The target is an ECF-type RNA polymerase sigma factor from Bacteroidota.

Target sequence: MKVLKLSYNKQKDIDLWTDMKFGDKGAFNQIFEEHVHYLTNYGKTFTADWDLVDDCIQEVFCRIWILRKELKTTDNIRFYLMASFRNELMKSLQKRKKFNLIASWSELDAKAATFDMSAENLMFLENNDGRLSQKIKEIFIKLTSRQKEIIYLKYYNELSFEEISQVMQISKKAVYNALSKAMMTLRKGVSK

Starting minibinder sequence: DDDDDELDELLMNYIAPYVFDGYFLSLSPDPDAPLAGGLSREEVEEKIEEYKKAIEEAIERKKQ

Predicted starting complex, target first:
């Protein structure tokens, strides 16, 4: 028996979103169940406060349901949710920064608003790896937070350059330049 | 050139299943939880090995 990989389907997203907009609670619940795991993981790259991540997810979905009739149609639910969630999380993290105006926390505050992945967790898969995997992990750890996030959105979440530009609120040129530099760094590192 | 583009694509497809899924598994080690993208752990491991072999072959071709 073949296990079929479920992938992004533009028409499925249009239909599901439309059903939710017209009050179908089953469609709303399906959207939540299909995406909550991705949003949780994305949030965990920004903060160790996982209760805050859950609160932001809850706020996004509550707002979607309450305002559903007023929402624009979408053919990419993952993009919509990623953009909405990132915006909500960044606002919450920035509000926290304002209340904690203590100079000794300035470096932590800056990192709390950036995509990051700890080197320790990236190294956990090393025990089944060869030299190539080691090189890739070592280079990836040294990429900038912007580069890591763009790779995550582009290749893990399959967003377009335009969608990434909107999620991260940077120009498409900035997205392209950061990704191209990251690709060059990885390619040169593994080819030595 | 075209060989650089192929290697870049292979590296990026390797990054997604190996680095990100591994990272998220290390944060929440429920071995039965579904991975992002709907793939099983076995399917992720198979993709990782496929791309590793393709990347190694591409690197070897460039050395010649």
């Amino acid at each position: 028996m073949k296990v079929l990989k479920l992938s992004y389907n533009k028409q499925k997203d249009i239909d599901l979103w439309t059903d939710m907009k017209f009050g179908d609670k089953g469609a709303f619940n399906q959207i939540f169940e299909e995406h909550v795991h991705y949003l949780t993981n994305y949030g965990k790259t920004f903060t160790a406060d996982w209760d805050l991540v859950d609160d932001c997810i809850q706020e996004v979905f509550c707002r979607i349901w309450i305002l559903r009739k007023e929402l624009k149609t979408t053919d990419n639910i993952r993009f919509y949710l990623m953009a909405s969630f990132r915006n909500e999380l960044m606002k919450s993290l920035q509000k926290r920064k304002k209340f904690n105006l203590i100079a000794s926390w300035s470096e932590l505050d800056a990192k709390a608003a950036t995509f990051d992945m700890s080197a320790e967790n990236l190294m956990f898969l090393e025990n089944n790896d060869g030299r190539l995997s080691q090189k890739i992990k070592e280079i990836f750890i040294k990429l900038t937070s912007r580069q890591k996030e763009i790779i995550y959105l582009k290749y893990y979440n399959e967003l377009s350059f335009e969608e990434i530009s909107q999620v991260m609120q940077i120009s498409k040129k900035a997205v392209y330049n950061a990704l191209s530099k990251a690709m060059m760094t990885l390619r040169k590192g593994v080819s030595k | 050139d075209d060989d650089d583009d192929e290697l870049d694509e292979l590296l990026m497809n390797y990054i997604a299943p190996y680095v990100f899924d591994g990272y998220f598994l290390s944060l929440s080690p429920d071995p039965d939880a579904p991975l992002a993208g709907g793939l099983s752990r076995e399917e992720v491991e198979e993709k990782i090995e496929e791309y590793k072999k393709a990347i190694e072959e591409a690197i070897e071709r460039k050395k010649q």

Every structure and binding outcome described here is a computed prediction, not a measurement.

Is changing binder phenylalanine 20 to serine and glutamate 43 to phenylalanine beneficial, detrimental or neutral?

Prediction: Strongly detrimental. In the starting design, Phe20 on the first helix nestles among target Met117, Phe140, Ile151, Tyr152 and Tyr156, while binder Glu43 on the second helix makes no lasting contact. The mutant cannot be placed reliably. A small, polar serine probably leaves the hydrophobic pocket unfilled, though Phe43 may contribute. The starting sequence remains the working design.

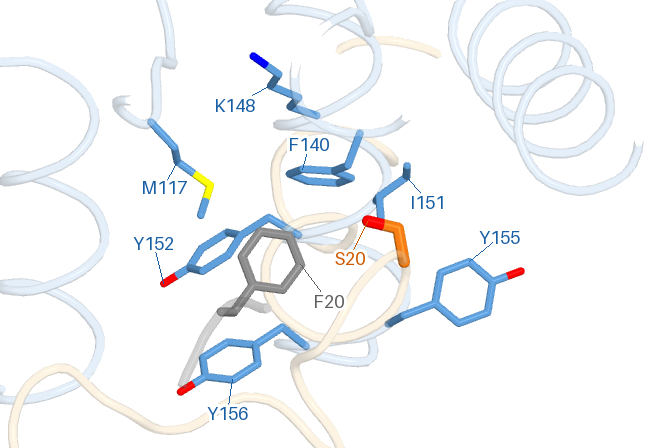
Phenylalanine 20 to serine is overlaid on the earlier pose, with the old side chain gray, the new one orange and target residues, including Met117, Phe140 and Tyr152, blue. Dashes in these pictures mark polar contacts in a single prediction; the discussion ignores those that don't recur across predictions.

Should a mutant taking aspartate 4 to tryptophan and leucine 35 to methionine keep, gain or lose binding?

Prediction: Likely to lose much of it. Both binder positions lie in loops: Asp4 forms a salt bridge with target Arg187, and Leu35 grazes target His37. No dependable pose emerges for the mutant, which is dropped. Losing the charge pair is one plausible cause.

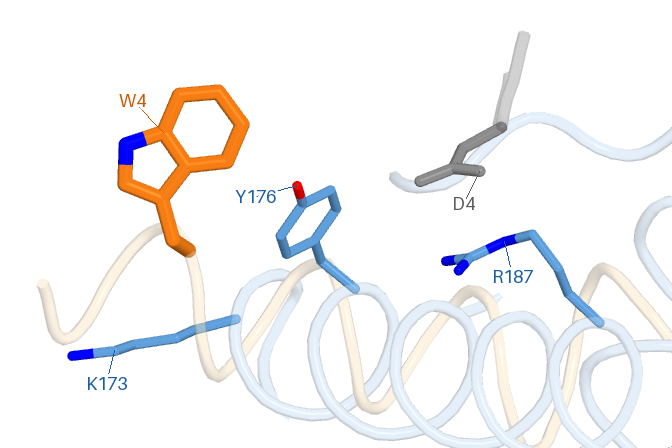
Aspartate 4 to tryptophan is overlaid on the earlier pose beside target Lys173, Tyr176 and Arg187.

Which way does affinity move on changing isoleucine 15 to tyrosine and phenylalanine 20 to tryptophan?

Prediction: Sharply downward. Binder Ile15 rests on target Ile136 and Phe140, beside the pocket that holds binder Phe20. Both replacements are larger and more polar, so they may crowd this hydrophobic surface, but the mutant yields no trustworthy pose to confirm it. Neither is kept.

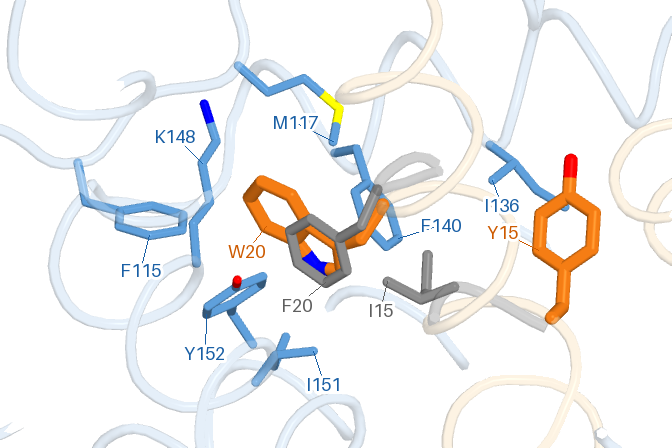
Phenylalanine 20 to tryptophan and isoleucine 15 to tyrosine appear with target residues including Met117, Ile136 and Phe140.

Say we change aspartate 5 to glutamate and alanine 58 to tyrosine. Gain, loss or no real change in binding?

Prediction: Gain. Neither position, one on each helix, holds a steady target contact before or after. The pose shifts, bringing binder Ile15, Tyr23 and Pro34 against target Leu186, Leu122 and His37, respectively, while binder Ala16 eases off target Tyr155. The benefit seems indirect and cannot be assigned to either substitution. Both enter the working design.

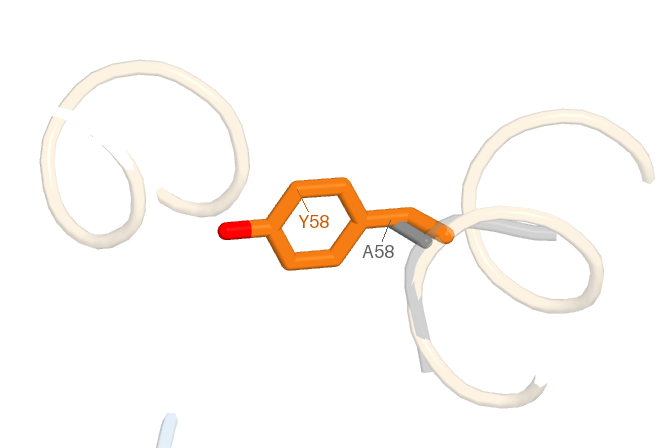
Alanine 58 to tyrosine is shown, with no target residue near enough to draw.

Which label suits aspartate 21 to histidine with tyrosine 23 to arginine: beneficial, detrimental or neutral?

Prediction: Highly detrimental. On the binder's first helix, Asp21 touches and hydrogen-bonds to target Tyr156, and Tyr23 lies against target Met117, Asn121 and Leu122. The mutant's placement is uncertain. Histidine may not reproduce the hydrogen bond, and charged arginine may be a poor stand-in for a flat ring. The working design stands.

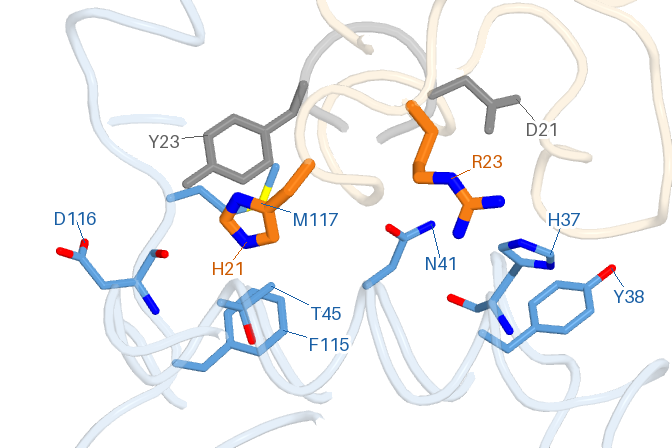
Tyrosine 23 to arginine and aspartate 21 to histidine are overlaid on the earlier pose near target His37, Tyr38, Phe115 and Met117.

Would you expect valine 19 to lysine with phenylalanine 24 to alanine to keep, gain or lose binding?

Prediction: Likely a large loss. Binder Val19 meets target Phe140, and binder Phe24, further along the first helix, contacts target Asn41, Thr45, Tyr152 and Tyr156. The mutant finds no convincing pose and is set aside. Lysine would bring charge to a nonpolar spot and alanine removes a broad ring, so either could be responsible.

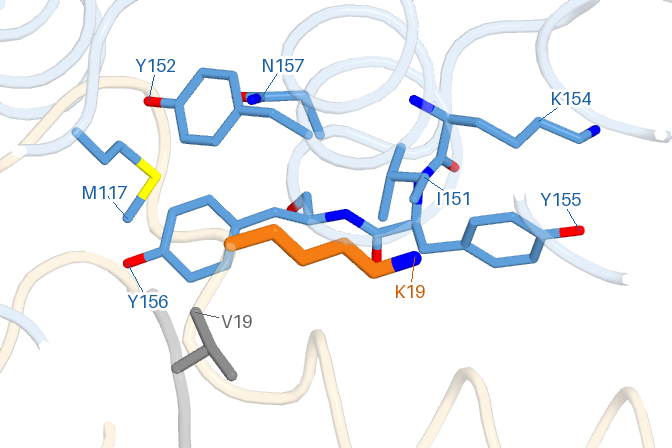
Valine 19 to lysine is overlaid on the earlier pose among target residues including Ile151, Tyr152, Tyr155 and Tyr156.

In which direction do alanine 16 to valine and glycine 22 to asparagine shift affinity?

Prediction: Upward; affinity likely rises. On the binder's first helix, Ala16 only brushes target Tyr155 and Tyr156, and Gly22 hardly reaches target Leu125. Now Val16 meets target Ile151, and Asn22 lies against target Phe124 and Leu125. The pose shifts, with binder Leu11 trading target Ile136 and Val190 for Met183, among other changes. Modestly larger side chains may fill spare room here. Both join the working design.

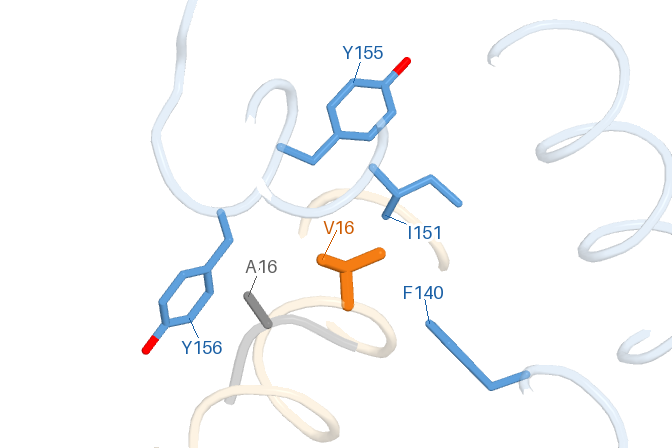
Alanine 16 to valine is shown with target Phe140, Ile151, Tyr155 and Tyr156.

Suppose we take lysine 52 to serine and glutamate 56 to tyrosine. Gain, loss or no real change?

Prediction: No real change. On the binder's second helix, Lys52 contacts target Asp129 and Leu132, and Glu56 also meets that leucine. Ser52 merely skims it, and Tyr56 has no consistent partner. These contacts therefore appear to matter little, and the working design stays as it is.

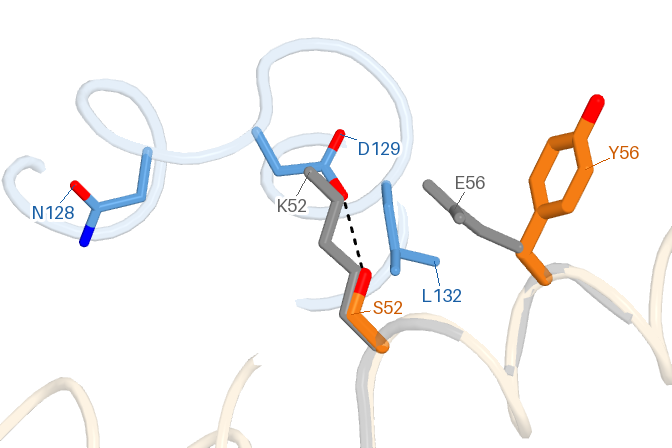
Lysine 52 to serine and glutamate 56 to tyrosine appear beside target Asn128, Asp129 and Leu132.

Beneficial, detrimental or neutral: how would you class leucine 10 to valine with glycine 37 to isoleucine?

Prediction: Detrimental. In the binder's loop, the Gly37 backbone hydrogen-bonds to target Tyr38. Ile37 replaces that bond with glancing contacts, and neighboring Ala36 loses the same tyrosine. On the first helix, Val10 gives up leucine's faint touch on target Val190. The loop may need glycine's flexibility, although that substitution is not tested alone. Neither is retained.

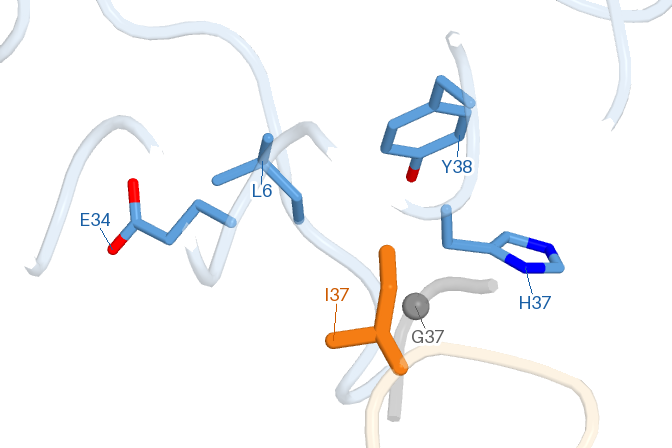
Glycine 37 to isoleucine is shown with target Leu6, Glu34, His37 and Tyr38.

Is binding expected to be kept, gained or lost with valine 16 to tryptophan and proline 34 to tyrosine?

Prediction: Likely lost, to a large degree. Binder Val16 contacts target Ile151, whereas Trp16 also reaches target Phe140, Tyr155 and Leu186. In the loop, Tyr34 turns proline's light touch on target His37 into packing and a backbone hydrogen bond. These added contacts do not explain the result. Tryptophan may strain the fit, as binder Leu11 loses target Arg187, or removing proline may loosen the loop. The mutant is discarded.

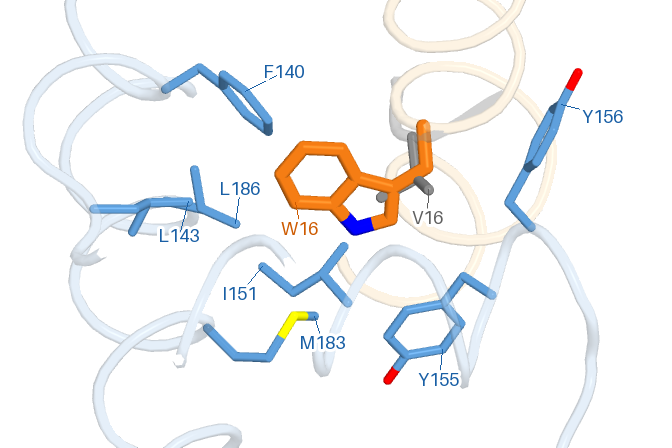
Valine 16 to tryptophan appears among target residues including Phe140, Ile151, Tyr155 and Leu186.

Where does affinity go with leucine 11 to methionine and phenylalanine 20 to methionine?

Prediction: Steeply downward. Binder Met11 keeps leucine's contacts with target Met183 and Leu186 but loses Arg187. Binder Met20 keeps target Met117, Tyr152 and Tyr156 but loses Phe115, which the ring touches in the working design. Flexible methionine probably fills this aromatic pocket less well than phenylalanine, though position 11 may share the blame. Neither substitution is adopted.

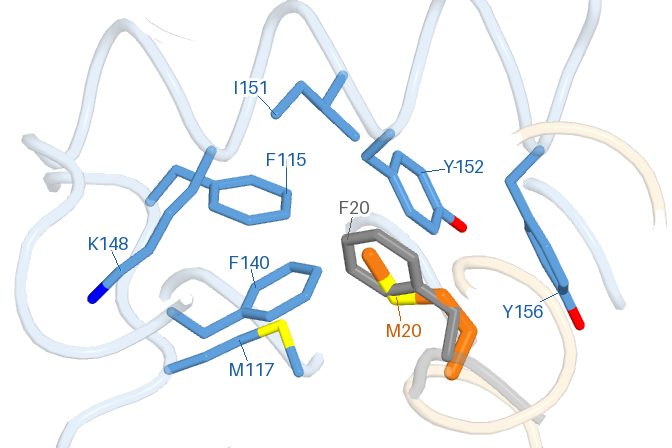
Phenylalanine 20 to methionine is shown with target residues including Phe115, Met117, Tyr152 and Tyr156.

Say we change leucine 11 to phenylalanine and methionine 12 to isoleucine. Gain, loss or no real change?

Prediction: No real change. Binder Phe11 retains target Met183 and Leu186, loses Arg187 and adds Phe140 and Ile151. Binder Ile12 leans on target Tyr155 just as methionine does. This stretch seems to accept differently shaped hydrophobic side chains. The working design is unaltered.

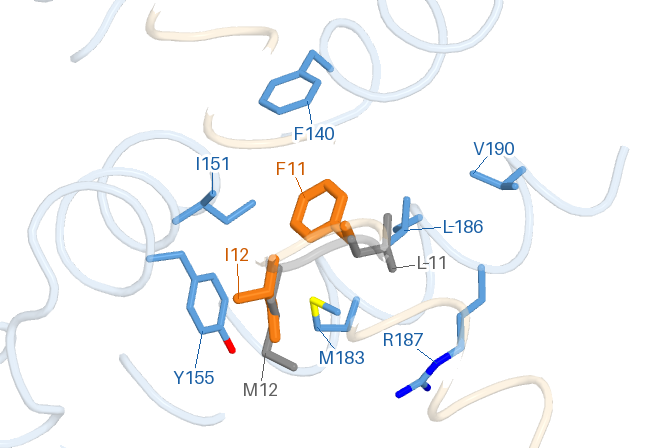
Leucine 11 to phenylalanine and methionine 12 to isoleucine appear with target Phe140, Tyr155, Met183 and Leu186, among others.

Is leucine 11 to isoleucine with proline 17 to histidine beneficial, detrimental or neutral?

Prediction: Beneficial. Binder Ile11 holds target Leu186 and Arg187 and exchanges Met183 for Val190. Binder His17 gives up proline's marginal contact with target Tyr156. As the pose shifts, binder Met12 gains target Ile151 and Met183, while binder Val16 leaves that isoleucine. The repacking may help, as may removing a proline from within the first helix. Both substitutions pass into the working design.

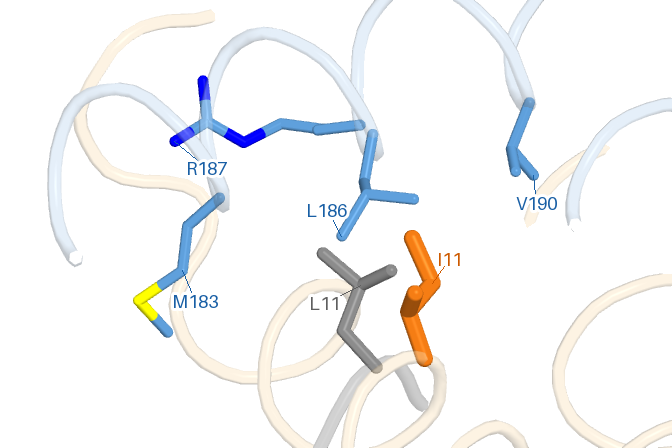
Leucine 11 to isoleucine is shown with target Met183, Leu186, Arg187 and Val190.

Should tyrosine 18 to tryptophan with phenylalanine 24 to methionine keep, gain or lose binding?

Prediction: Likely to lose binding. Binder Tyr18 hydrogen-bonds to the backbone of target Glu126 and rests on target Ser133 and Lys137. Trp18 adds target Leu125 and Asp129 but forfeits the bond. Binder Met24 keeps target Asn41 and Tyr152 but loses Thr45. Hydrogen bonds from binder Tyr23 and Leu35 also vanish, and the extra packing apparently cannot compensate. The mutant is not kept.

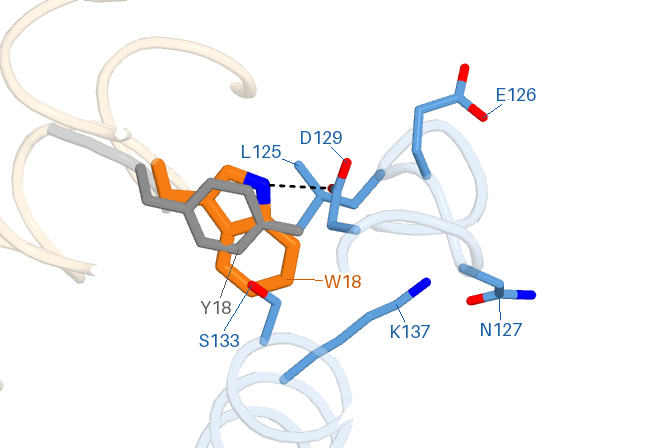
Tyrosine 18 to tryptophan appears with target residues including Leu125, Glu126, Ser133 and Lys137.

Suppose we take glutamate 49 to asparagine and isoleucine 59 to histidine. Gain, loss or no real change?

Prediction: Loss. On the binder's second helix, Asn49 grazes target Asn128 where glutamate has no stable contact. His59 keeps isoleucine's partner, target Val190, and adds target Ser191. Elsewhere, binder Asp21 loses its packing against target Tyr156, and binder Leu35 its backbone hydrogen bond to target Tyr38. Those losses, or a polar ring against valine, may account for the decline. Neither substitution is carried forward.

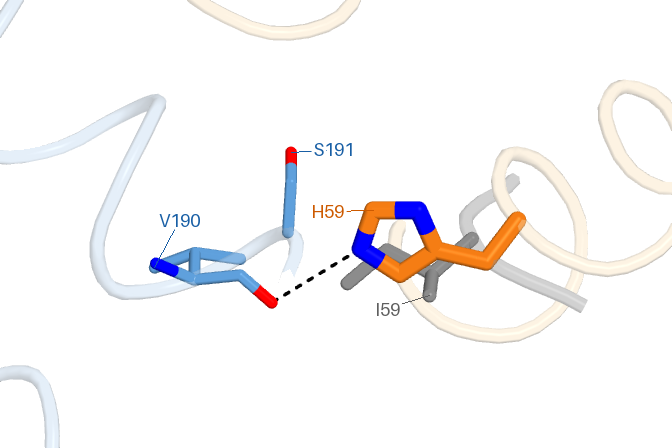
Isoleucine 59 to histidine is shown beside target Val190 and Ser191.

Which design comes out best overall?

Prediction: The working design that changes aspartate 5 to glutamate, leucine 11 to isoleucine, alanine 16 to valine, proline 17 to histidine, glycine 22 to asparagine and alanine 58 to tyrosine. It is expected to bind far better than the start, and its interface is modelled with confidence.

Final sequence: DDDDEELDELIMNYIVHYVFDNYFLSLSPDPDAPLAGGLSREEVEEKIEEYKKAIEEYIERKKQ

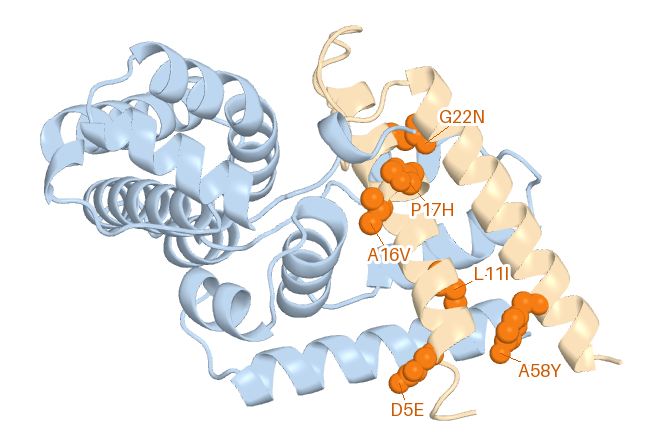
The whole final complex shows the target in pale blue, the binder in pale orange and the side chains that differ from the start as orange spheres.

What does this target want from a binder?

The predictions favor a first helix with a closely fitted hydrophobic face. Binder Ile11, Met12, Ile15 and Val19 cover the surface around target Phe140, Ile151, Met183 and Leu186. Binder Phe20 fills the neighboring pocket, and the rings of Tyr23 and Phe24 extend the interface. Polar contacts border this face: binder Asp8, Tyr14 and Asp21 pair with target Arg187, Ser133 and Tyr156, respectively, binder Tyr18 with the backbone of target Glu126, and the binder's loop backbone with target Tyr38.

Because the substitutions come in pairs, lessons about single binder positions are inferences. The predictions favor phenylalanine at 20, a modest nonpolar side chain at 16, a hydrophobic one at 11 and 59, glycine at 37 and possibly no proline at 17, while 52 and 56 seem tolerant. They argue against great bulk at 15 or 16, positive charge at 19 or 23, removing the ring at 24, and giving up the polar side chains at 4, 18 or 21. More contact alone does not ensure better predicted binding.